# Side-chain swaps in a minibinder against a DUF6673 domain-containing protein

Target sequence: MAQPLSCGGGFMRPTEQCRGSTGGPHTRKEDIVMLTVLGKEIDFDVTSPADMQRYLDAEAAMQRAAASLPPDPNPAAMATMEGLRAYQDYLAAQCKLLTDFIDTAFGDGTCNALLGPKTSLSTLLDVMEALHDAISSQGVQYAQRFAAYKPNRATRRKAAK

Starting binder: NKELLKEFAERMRKKQEEAKEEALELLERELEEEDDDDDDDDDEDRSAKIAFVLFILMIMMRISKFFYRFYRILFNRA

Backbone model:
């Protein structure tokens, strides 16, 4: 990303380096409209109304499903089979909430693509963190690209955006 | 579990602040360099840049808020 002086310079950092004149820039439009998470590409764009609707629906679904979570397990009961089974059910329910949220918000199969078949609360939290990081990076990249956009004054008066 | 989720939430909050700070620095730089010109058309263009950056920040903040608060959903006993 941090290319030589031409990327930071305003004099002859020609837009051809920024507009596909080379095959190397990672700031292509498609790079911004995709998330890169743990080496996988996820089709999610914070500026997409459909993607944001899907995300907000997933939030609501998770909040609704949380009403069915078992109570927090009693650590003292872990000495019994019933208490151990209740802990297993509780942990499975937490993992299911996270898995369902991820797949609903970011697309079916997302959690499996990122983690494979093994799930645990810890690895699901790692996925949540990676997704958050990717979304935050996407937002910053949009802000950077739009803030760096500077049409010349004549073009600006005609384009008016 | 609660300790794991609280450590997660703290990391996410710090990451949110870092991303917000970077976007705000870009915005402030544009405001400083754009102000050396008194053209009224520059004000409209600058206003559009500011509005878009703020819109993006609002979306990022909204999403990040859920990511560092969802542990309350998981425990229902924050």

All structures and outcomes described here were computed, and none was measured in an experiment.

## 1. Positions 8 and 34

With glutamine in place of both Phe8 and Glu34 of the binder, the first candidate was a poorer predicted binder than the starting design, which remained the template for further swaps. Phe8, in the first helix, had rested against target Leu125, Met128 and Glu129, whereas Glu34, in a loop, had no lasting partner. The candidate could not be placed reliably, possibly because a polar amide suited that largely hydrophobic patch poorly.

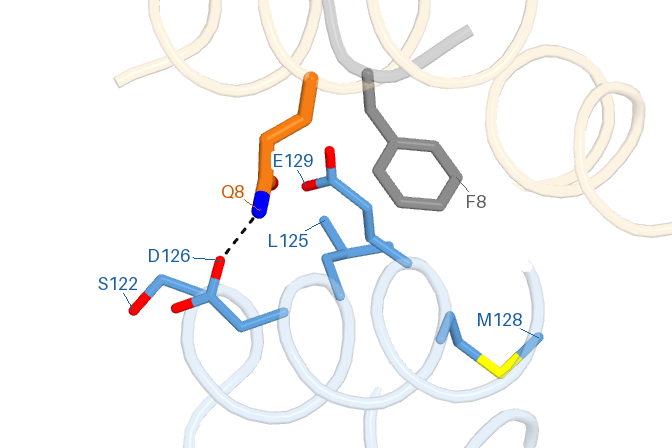
Glutamine (orange) in place of binder Phe8 (gray), with target residues including Leu125, Met128 and Glu129 in blue. Only one of the repeated predictions is pictured each time, with dashes for its possible hydrogen bonds; some don't hold up in repeat predictions, and the text doesn't count them.

## 2. Positions 8 and 49

Glutamine in place of Phe8, now with arginine in place of Lys49, was computed to be unfavorable. Lys49, in the binder's second helix, had lain against target Phe146 and hydrogen-bonded to the backbone of Tyr149. Arginine kept the charge, but the binding mode was uncertain. The swap shared with the first candidate cast suspicion on losing Phe8.

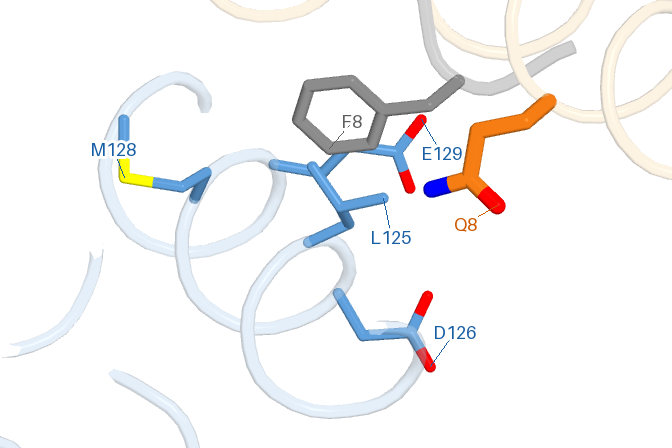
Glutamine in place of Phe8, near target Leu125, Met128 and Glu129.

## 3. Positions 8 and 11

Glutamate in place of Phe8 and histidine in place of Arg11 gave a poorer predicted binder. No dependable arrangement emerged. Arg11 had formed a salt bridge with target Glu129, so the swaps plausibly removed a countercharge while bringing a repelling acid alongside.

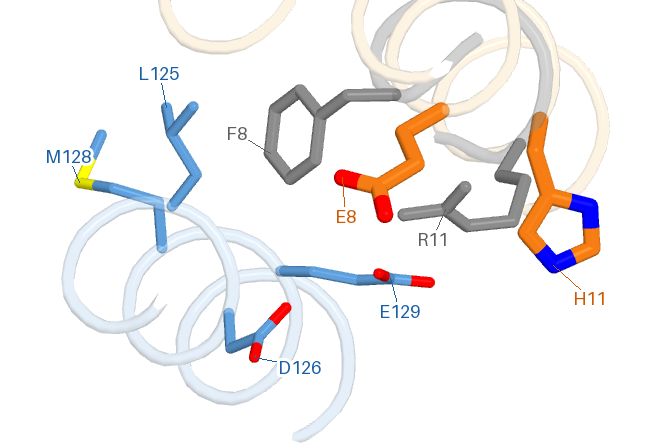
Glutamate in place of Phe8 and histidine in place of Arg11, near target Leu125, Asp126 and Glu129.

## 4. Positions 1, 60 and 70

Phenylalanine in place of Asn1, alanine in place of Met60 and glutamate in place of Phe70 were computed to be strongly unfavorable. Asn1 had touched target Leu121, Met60 had covered Ser136 and Gly139, and Phe70 had sat among Met62, Leu98, Leu125 and Met128. Burying a charge among those nonpolar side chains would probably be costly, although the complex was too uncertain to confirm this.

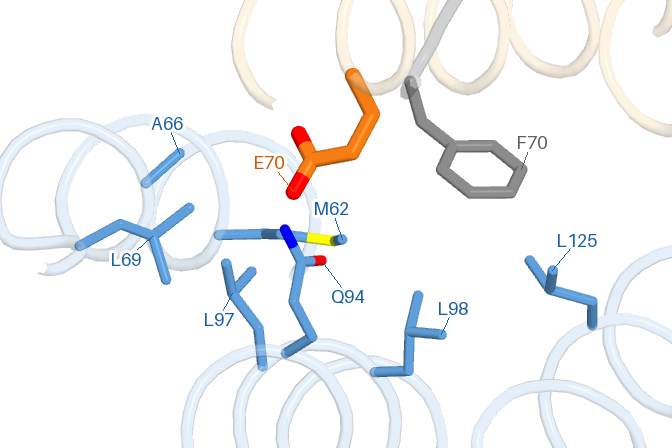
Glutamate in place of Phe70, near target Met62, Leu98 and Leu125.

## 5. Positions 5, 12 and 70

Tyrosine in place of both Leu5 and Met12, with isoleucine in place of Phe70, left predicted binding about unchanged, and the template was kept. Tyr5 reached target Leu121 as well as Leu125, and Tyr12 hydrogen-bonded to the target backbone at Leu125 and Glu129. Ile70 retained target Met62 and Met128 but lost Leu98 and Leu125, while binder Leu4 lost its contacts. Gains and losses may have cancelled.

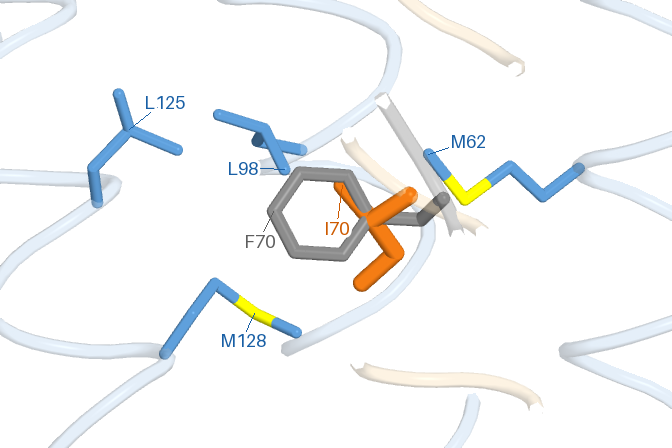
Isoleucine in place of Phe70, with target Met62, Leu98, Leu125 and Met128.

## 6. Positions 22 and 52

Leucine in place of both Glu22 and Phe52 was computed to be roughly neutral and was not adopted. Leu22 stayed against target Val140 but could not reproduce the hydrogen bond to Gln144. Leu52 kept target Phe146 and lost Tyr142. Neither lost contact appeared essential in this combination.

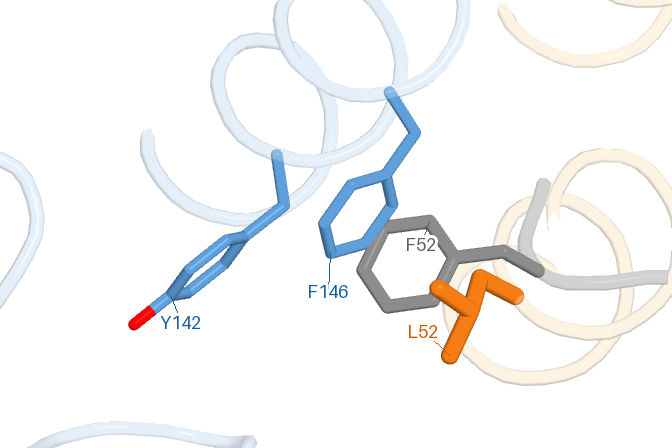
Leucine in place of Phe52, beside target Tyr142 and Phe146.

## 7. Positions 15 and 49

The candidate with asparagine in place of Lys15 and tryptophan in place of Lys49 was a poorer predicted binder. Its position on the target was unresolved. Lys15 had formed salt bridges with target Glu129 and Asp133, which a short, neutral amide could not replace. The bulky indole may also have fitted badly beside target Phe146.

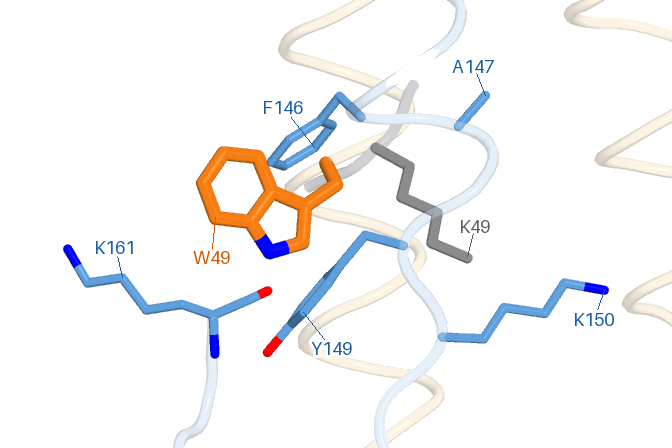
Tryptophan in place of Lys49, laid onto the template's pose near target Phe146, Tyr149 and Lys150.

## 8. Positions 23 and 37

Phenylalanine in place of Ala23 and glutamate in place of Asp37 produced a much better predicted binder, which became the template. Ala23, in the first helix, had made no persistent contact, but the new ring extended to target Val140 and Ala143. Loop position 37 had no stable partner before or after. Covering that nonpolar surface was the likelier source of the gain, although the swaps were not tested separately.

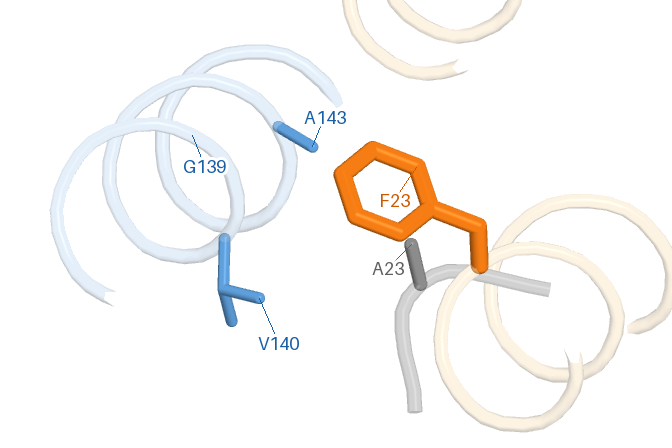
Phenylalanine in place of Ala23, with target Gly139, Val140 and Ala143.

## 9. Positions 4, 12 and 73

Asparagine in place of Leu4, leucine in place of Met12 and valine in place of Ile73 made a far poorer predicted binder. Leu4 had covered target Leu121, Ser122 and Leu125, whereas asparagine only grazed Ser122. Val73 fell away from target Gln63, while Leu12 preserved the contacts with Glu129 and His132. The salt bridge from binder Glu33 to target Lys150 also disappeared. Reduced packing at both ends of the binder may have contributed.

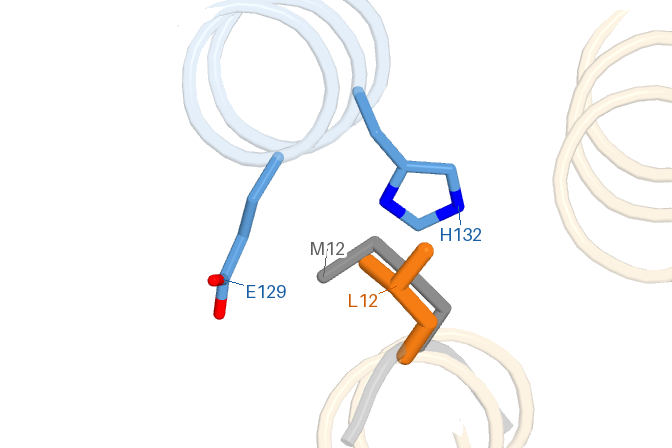
Leucine in place of Met12, beside target Glu129 and His132.

## 10. Positions 49 and 52

Phenylalanine in place of Lys49, combined with leucine in place of Phe52, was computed to be unfavorable. Phe49 lay against target Phe146 and Ala147 and removed a like-charge approach to Lys150, but gave up the hydrogen bond to the Tyr149 backbone. Leu52 again lost target Tyr142. Since Leu52 had been tolerated earlier, position 49 was the more likely cause, though the template differed.

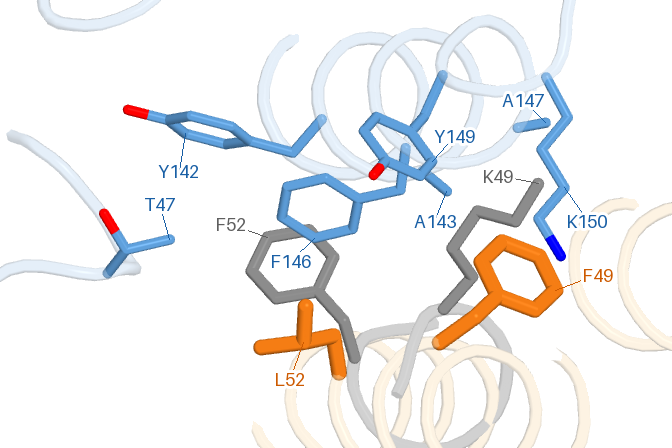
Phenylalanine in place of Lys49 and leucine in place of Phe52, near target Tyr142, Phe146 and Tyr149.

## 11. Positions 26 and 62

Serine in place of Leu26 and histidine in place of Arg62 yielded a poorer predicted binder. Leu26 had spanned target Ala143 and Gln144, but serine scarcely reached Gln144. His62 touched target Leu56 and hydrogen-bonded to Glu59, where arginine had made a salt bridge. Either the lost nonpolar cover or the lost charge pair could have been responsible.

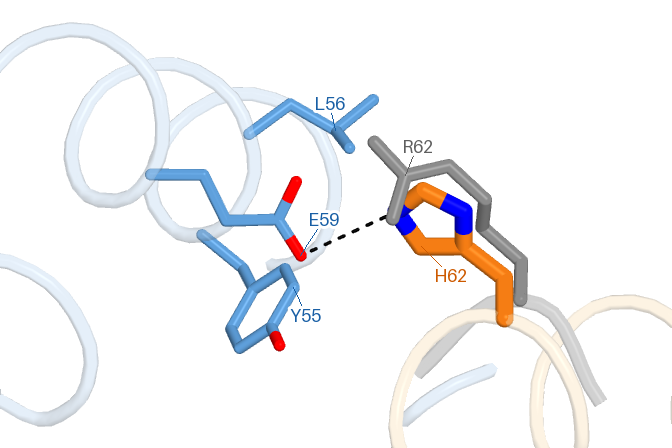
Histidine in place of Arg62, with target Tyr55, Leu56 and Glu59.

## 12. Positions 8, 26 and 64

Leucine in place of Phe8, isoleucine in place of Leu26 and threonine in place of Ser64 were together computed to be highly unfavorable. Ile26 kept target Ala143 and Gln144, and Thr64 kept the hydrogen bond to His132. Leu8, however, only brushed target Leu125, and binder Leu4 also came away from the target. This suggested that position 8 needed the ring's size as well as its hydrophobicity.

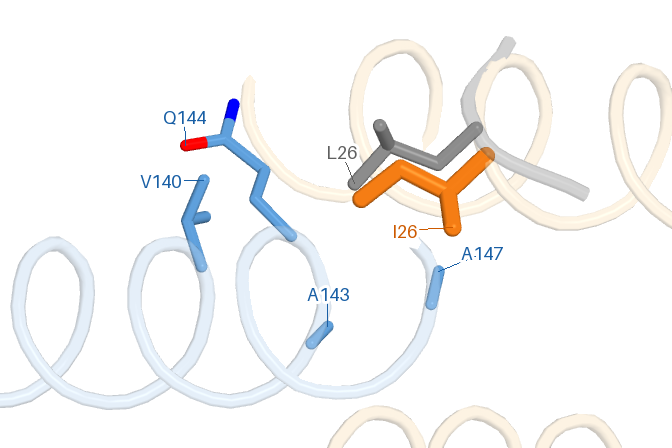
Isoleucine in place of Leu26, near target Val140, Ala143, Gln144 and Ala147.

## 13. Positions 4, 74 and 77

With histidine in place of Leu4, glutamine in place of Leu74 and asparagine in place of Arg77, the candidate was a much poorer predicted binder. It had no trustworthy placement. Leu74 had nestled against target Gln94 and Leu97, and Arg77 had contacted Ala66 and Leu69, hydrogen-bonding to the Ala66 backbone. Together with the loss of Leu4, these swaps probably loosened both termini.

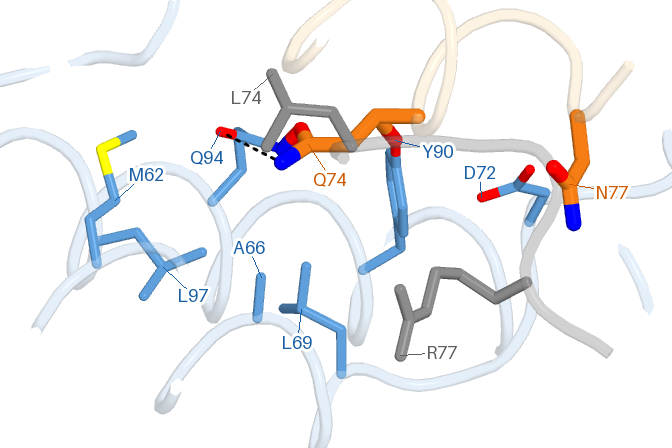
Glutamine in place of Leu74 and asparagine in place of Arg77, near target Ala66, Leu69, Gln94 and Leu97.

## 14. Positions 30 and 75

Arginine in place of Glu30 and isoleucine in place of Phe75 made an essentially equivalent predicted binder, so the template stood. Glu30 had only skimmed target Ala147 and Lys150. Arginine settled against Ala147, but the salt bridge from binder Glu33 to Lys150 was lost, perhaps offsetting that contact. Position 75 remained marginal, near target Asp72 and Tyr90.

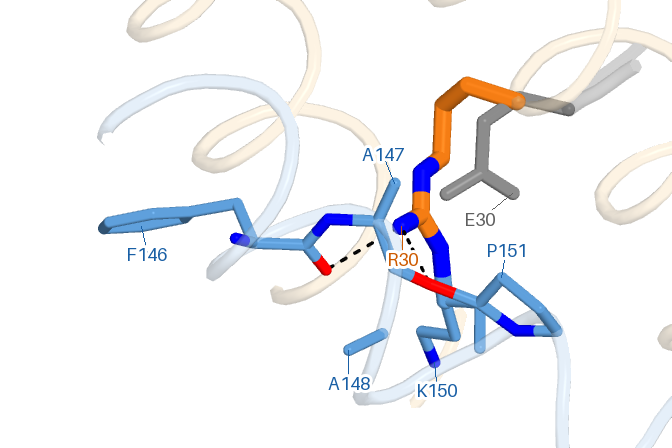
Arginine in place of Glu30, near target Ala147 and Lys150.

## 15. Positions 30, 33 and 52

Isoleucine in place of Glu30, tyrosine in place of Glu33 and histidine in place of Phe52 were computed to be favorable, and all were carried into the template. Ile30 supplied a nonpolar contact with target Ala147. Tyr33 lost the salt bridge to target Lys150, and His52 kept Phe146 but not Tyr142. Ile30 seemed the most plausible contributor, since its companions both gave up contacts.

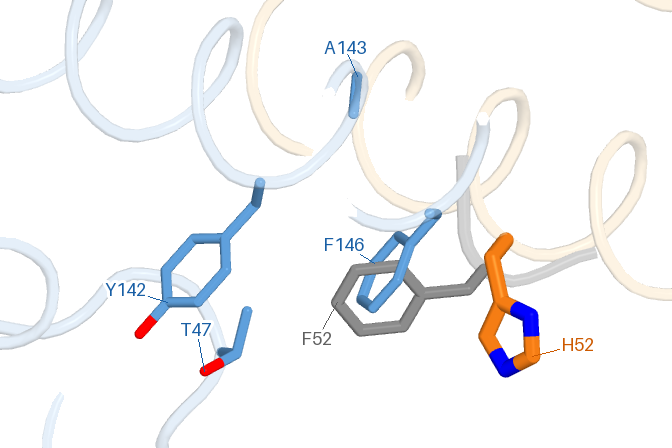
Histidine in place of Phe52, with target Tyr142, Ala143 and Phe146.

## 16. Positions 7 and 74

Tyrosine in place of Glu7 and valine in place of Leu74 resulted in a poorer predicted binder. Position 7 engaged the target in neither form. Leu74 had reached target Met62, Gln94, Leu97 and Leu98, while valine retained only Gln94, and the backbone hydrogen bonds to Tyr90 and Gln94 were gone. Valine was probably too short to fill this hydrophobic site.

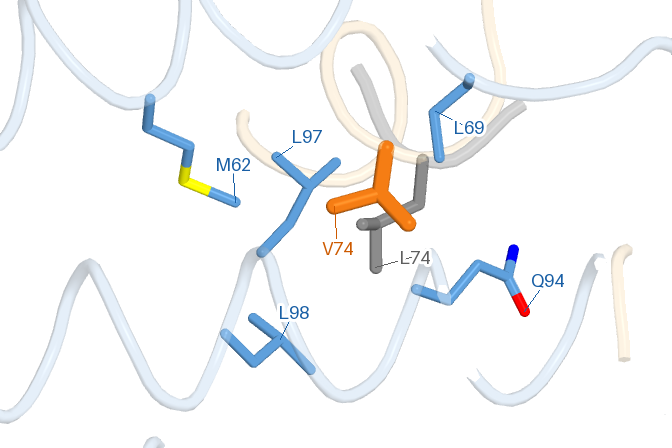
Valine in place of Leu74, near target Met62, Gln94, Leu97 and Leu98.

## 17. Positions 33 and 52

Glutamate in place of Tyr33 and phenylalanine in place of His52 gave a better predicted binder, which replaced the template. These reversions restored the salt bridge to target Lys150 and set a ring against Tyr142, Ala143 and Phe146. The candidate differed from the template established in section 8 only by Ile30, so the net gain since then could be assigned to that swap.

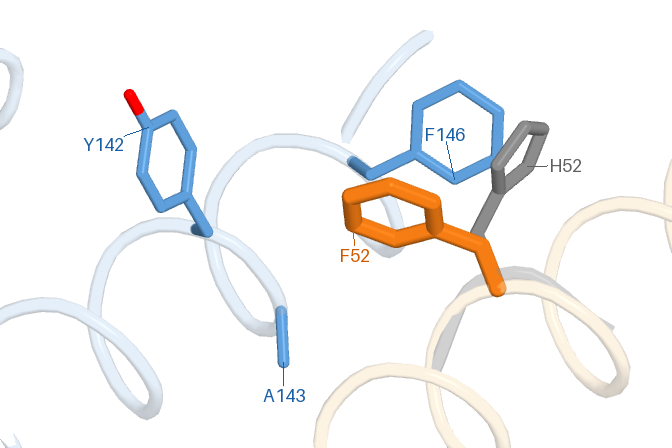
Phenylalanine in place of His52, with target Tyr142, Ala143 and Phe146.

## What the predictions favored

The last candidate was the best overall, a far better predicted binder than the starting design, with a confidently modelled interface. It retained Phe23, Ile30 and Glu37.

Final binder: NKELLKEFAERMRKKQEEAKEEFLELLERILEEEDDEDDDDDDEDRSAKIAFVLFILMIMMRISKFFYRFYRILFNRA

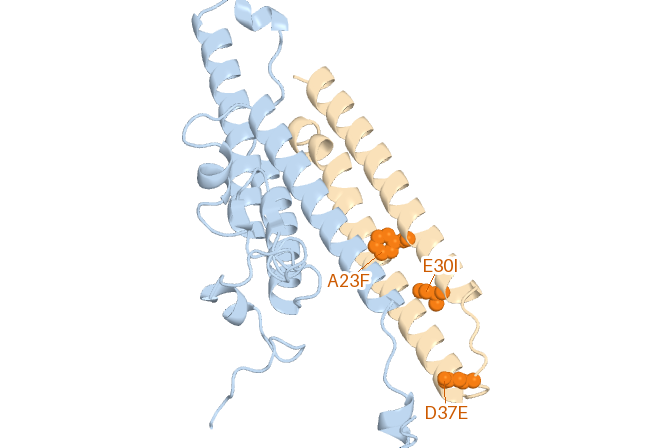
The final complex, with the target pale blue, the binder pale orange and side chains that differ from the start as orange spheres.

The predictions favored large nonpolar side chains over two target regions. In one, binder Leu4, Phe8, Phe70 and Leu74 covered the surface around target Leu125, Met128, Leu97 and Leu98. In the other, binder Phe23, Leu26, Ile30 and Phe52 covered target Val140, Tyr142, Ala143, Phe146 and Ala147, where the gains appeared to arise. Between them, binder Ile63, Phe66 and Phe67 stayed in contact with the target but were never varied.

Complementary charges accompanied this packing: binder Arg11 and Lys15 faced target Glu129 and Asp133, binder Arg62 faced target Glu59, and binder Glu33 faced target Lys150. Binder Lys49 supplied a hydrogen bond to the target backbone.

Positions 5, 12, 22 and 75 tolerated the swaps tried in neutral candidates, as did position 70 with isoleucine. Although most swaps were tested only in combination, the predictions argued for avoiding polar or smaller residues at binder positions 4, 8 and 74, serine at 26, an acid at 70, aromatic rings at 49, and removal of the positive charges facing the target's acids.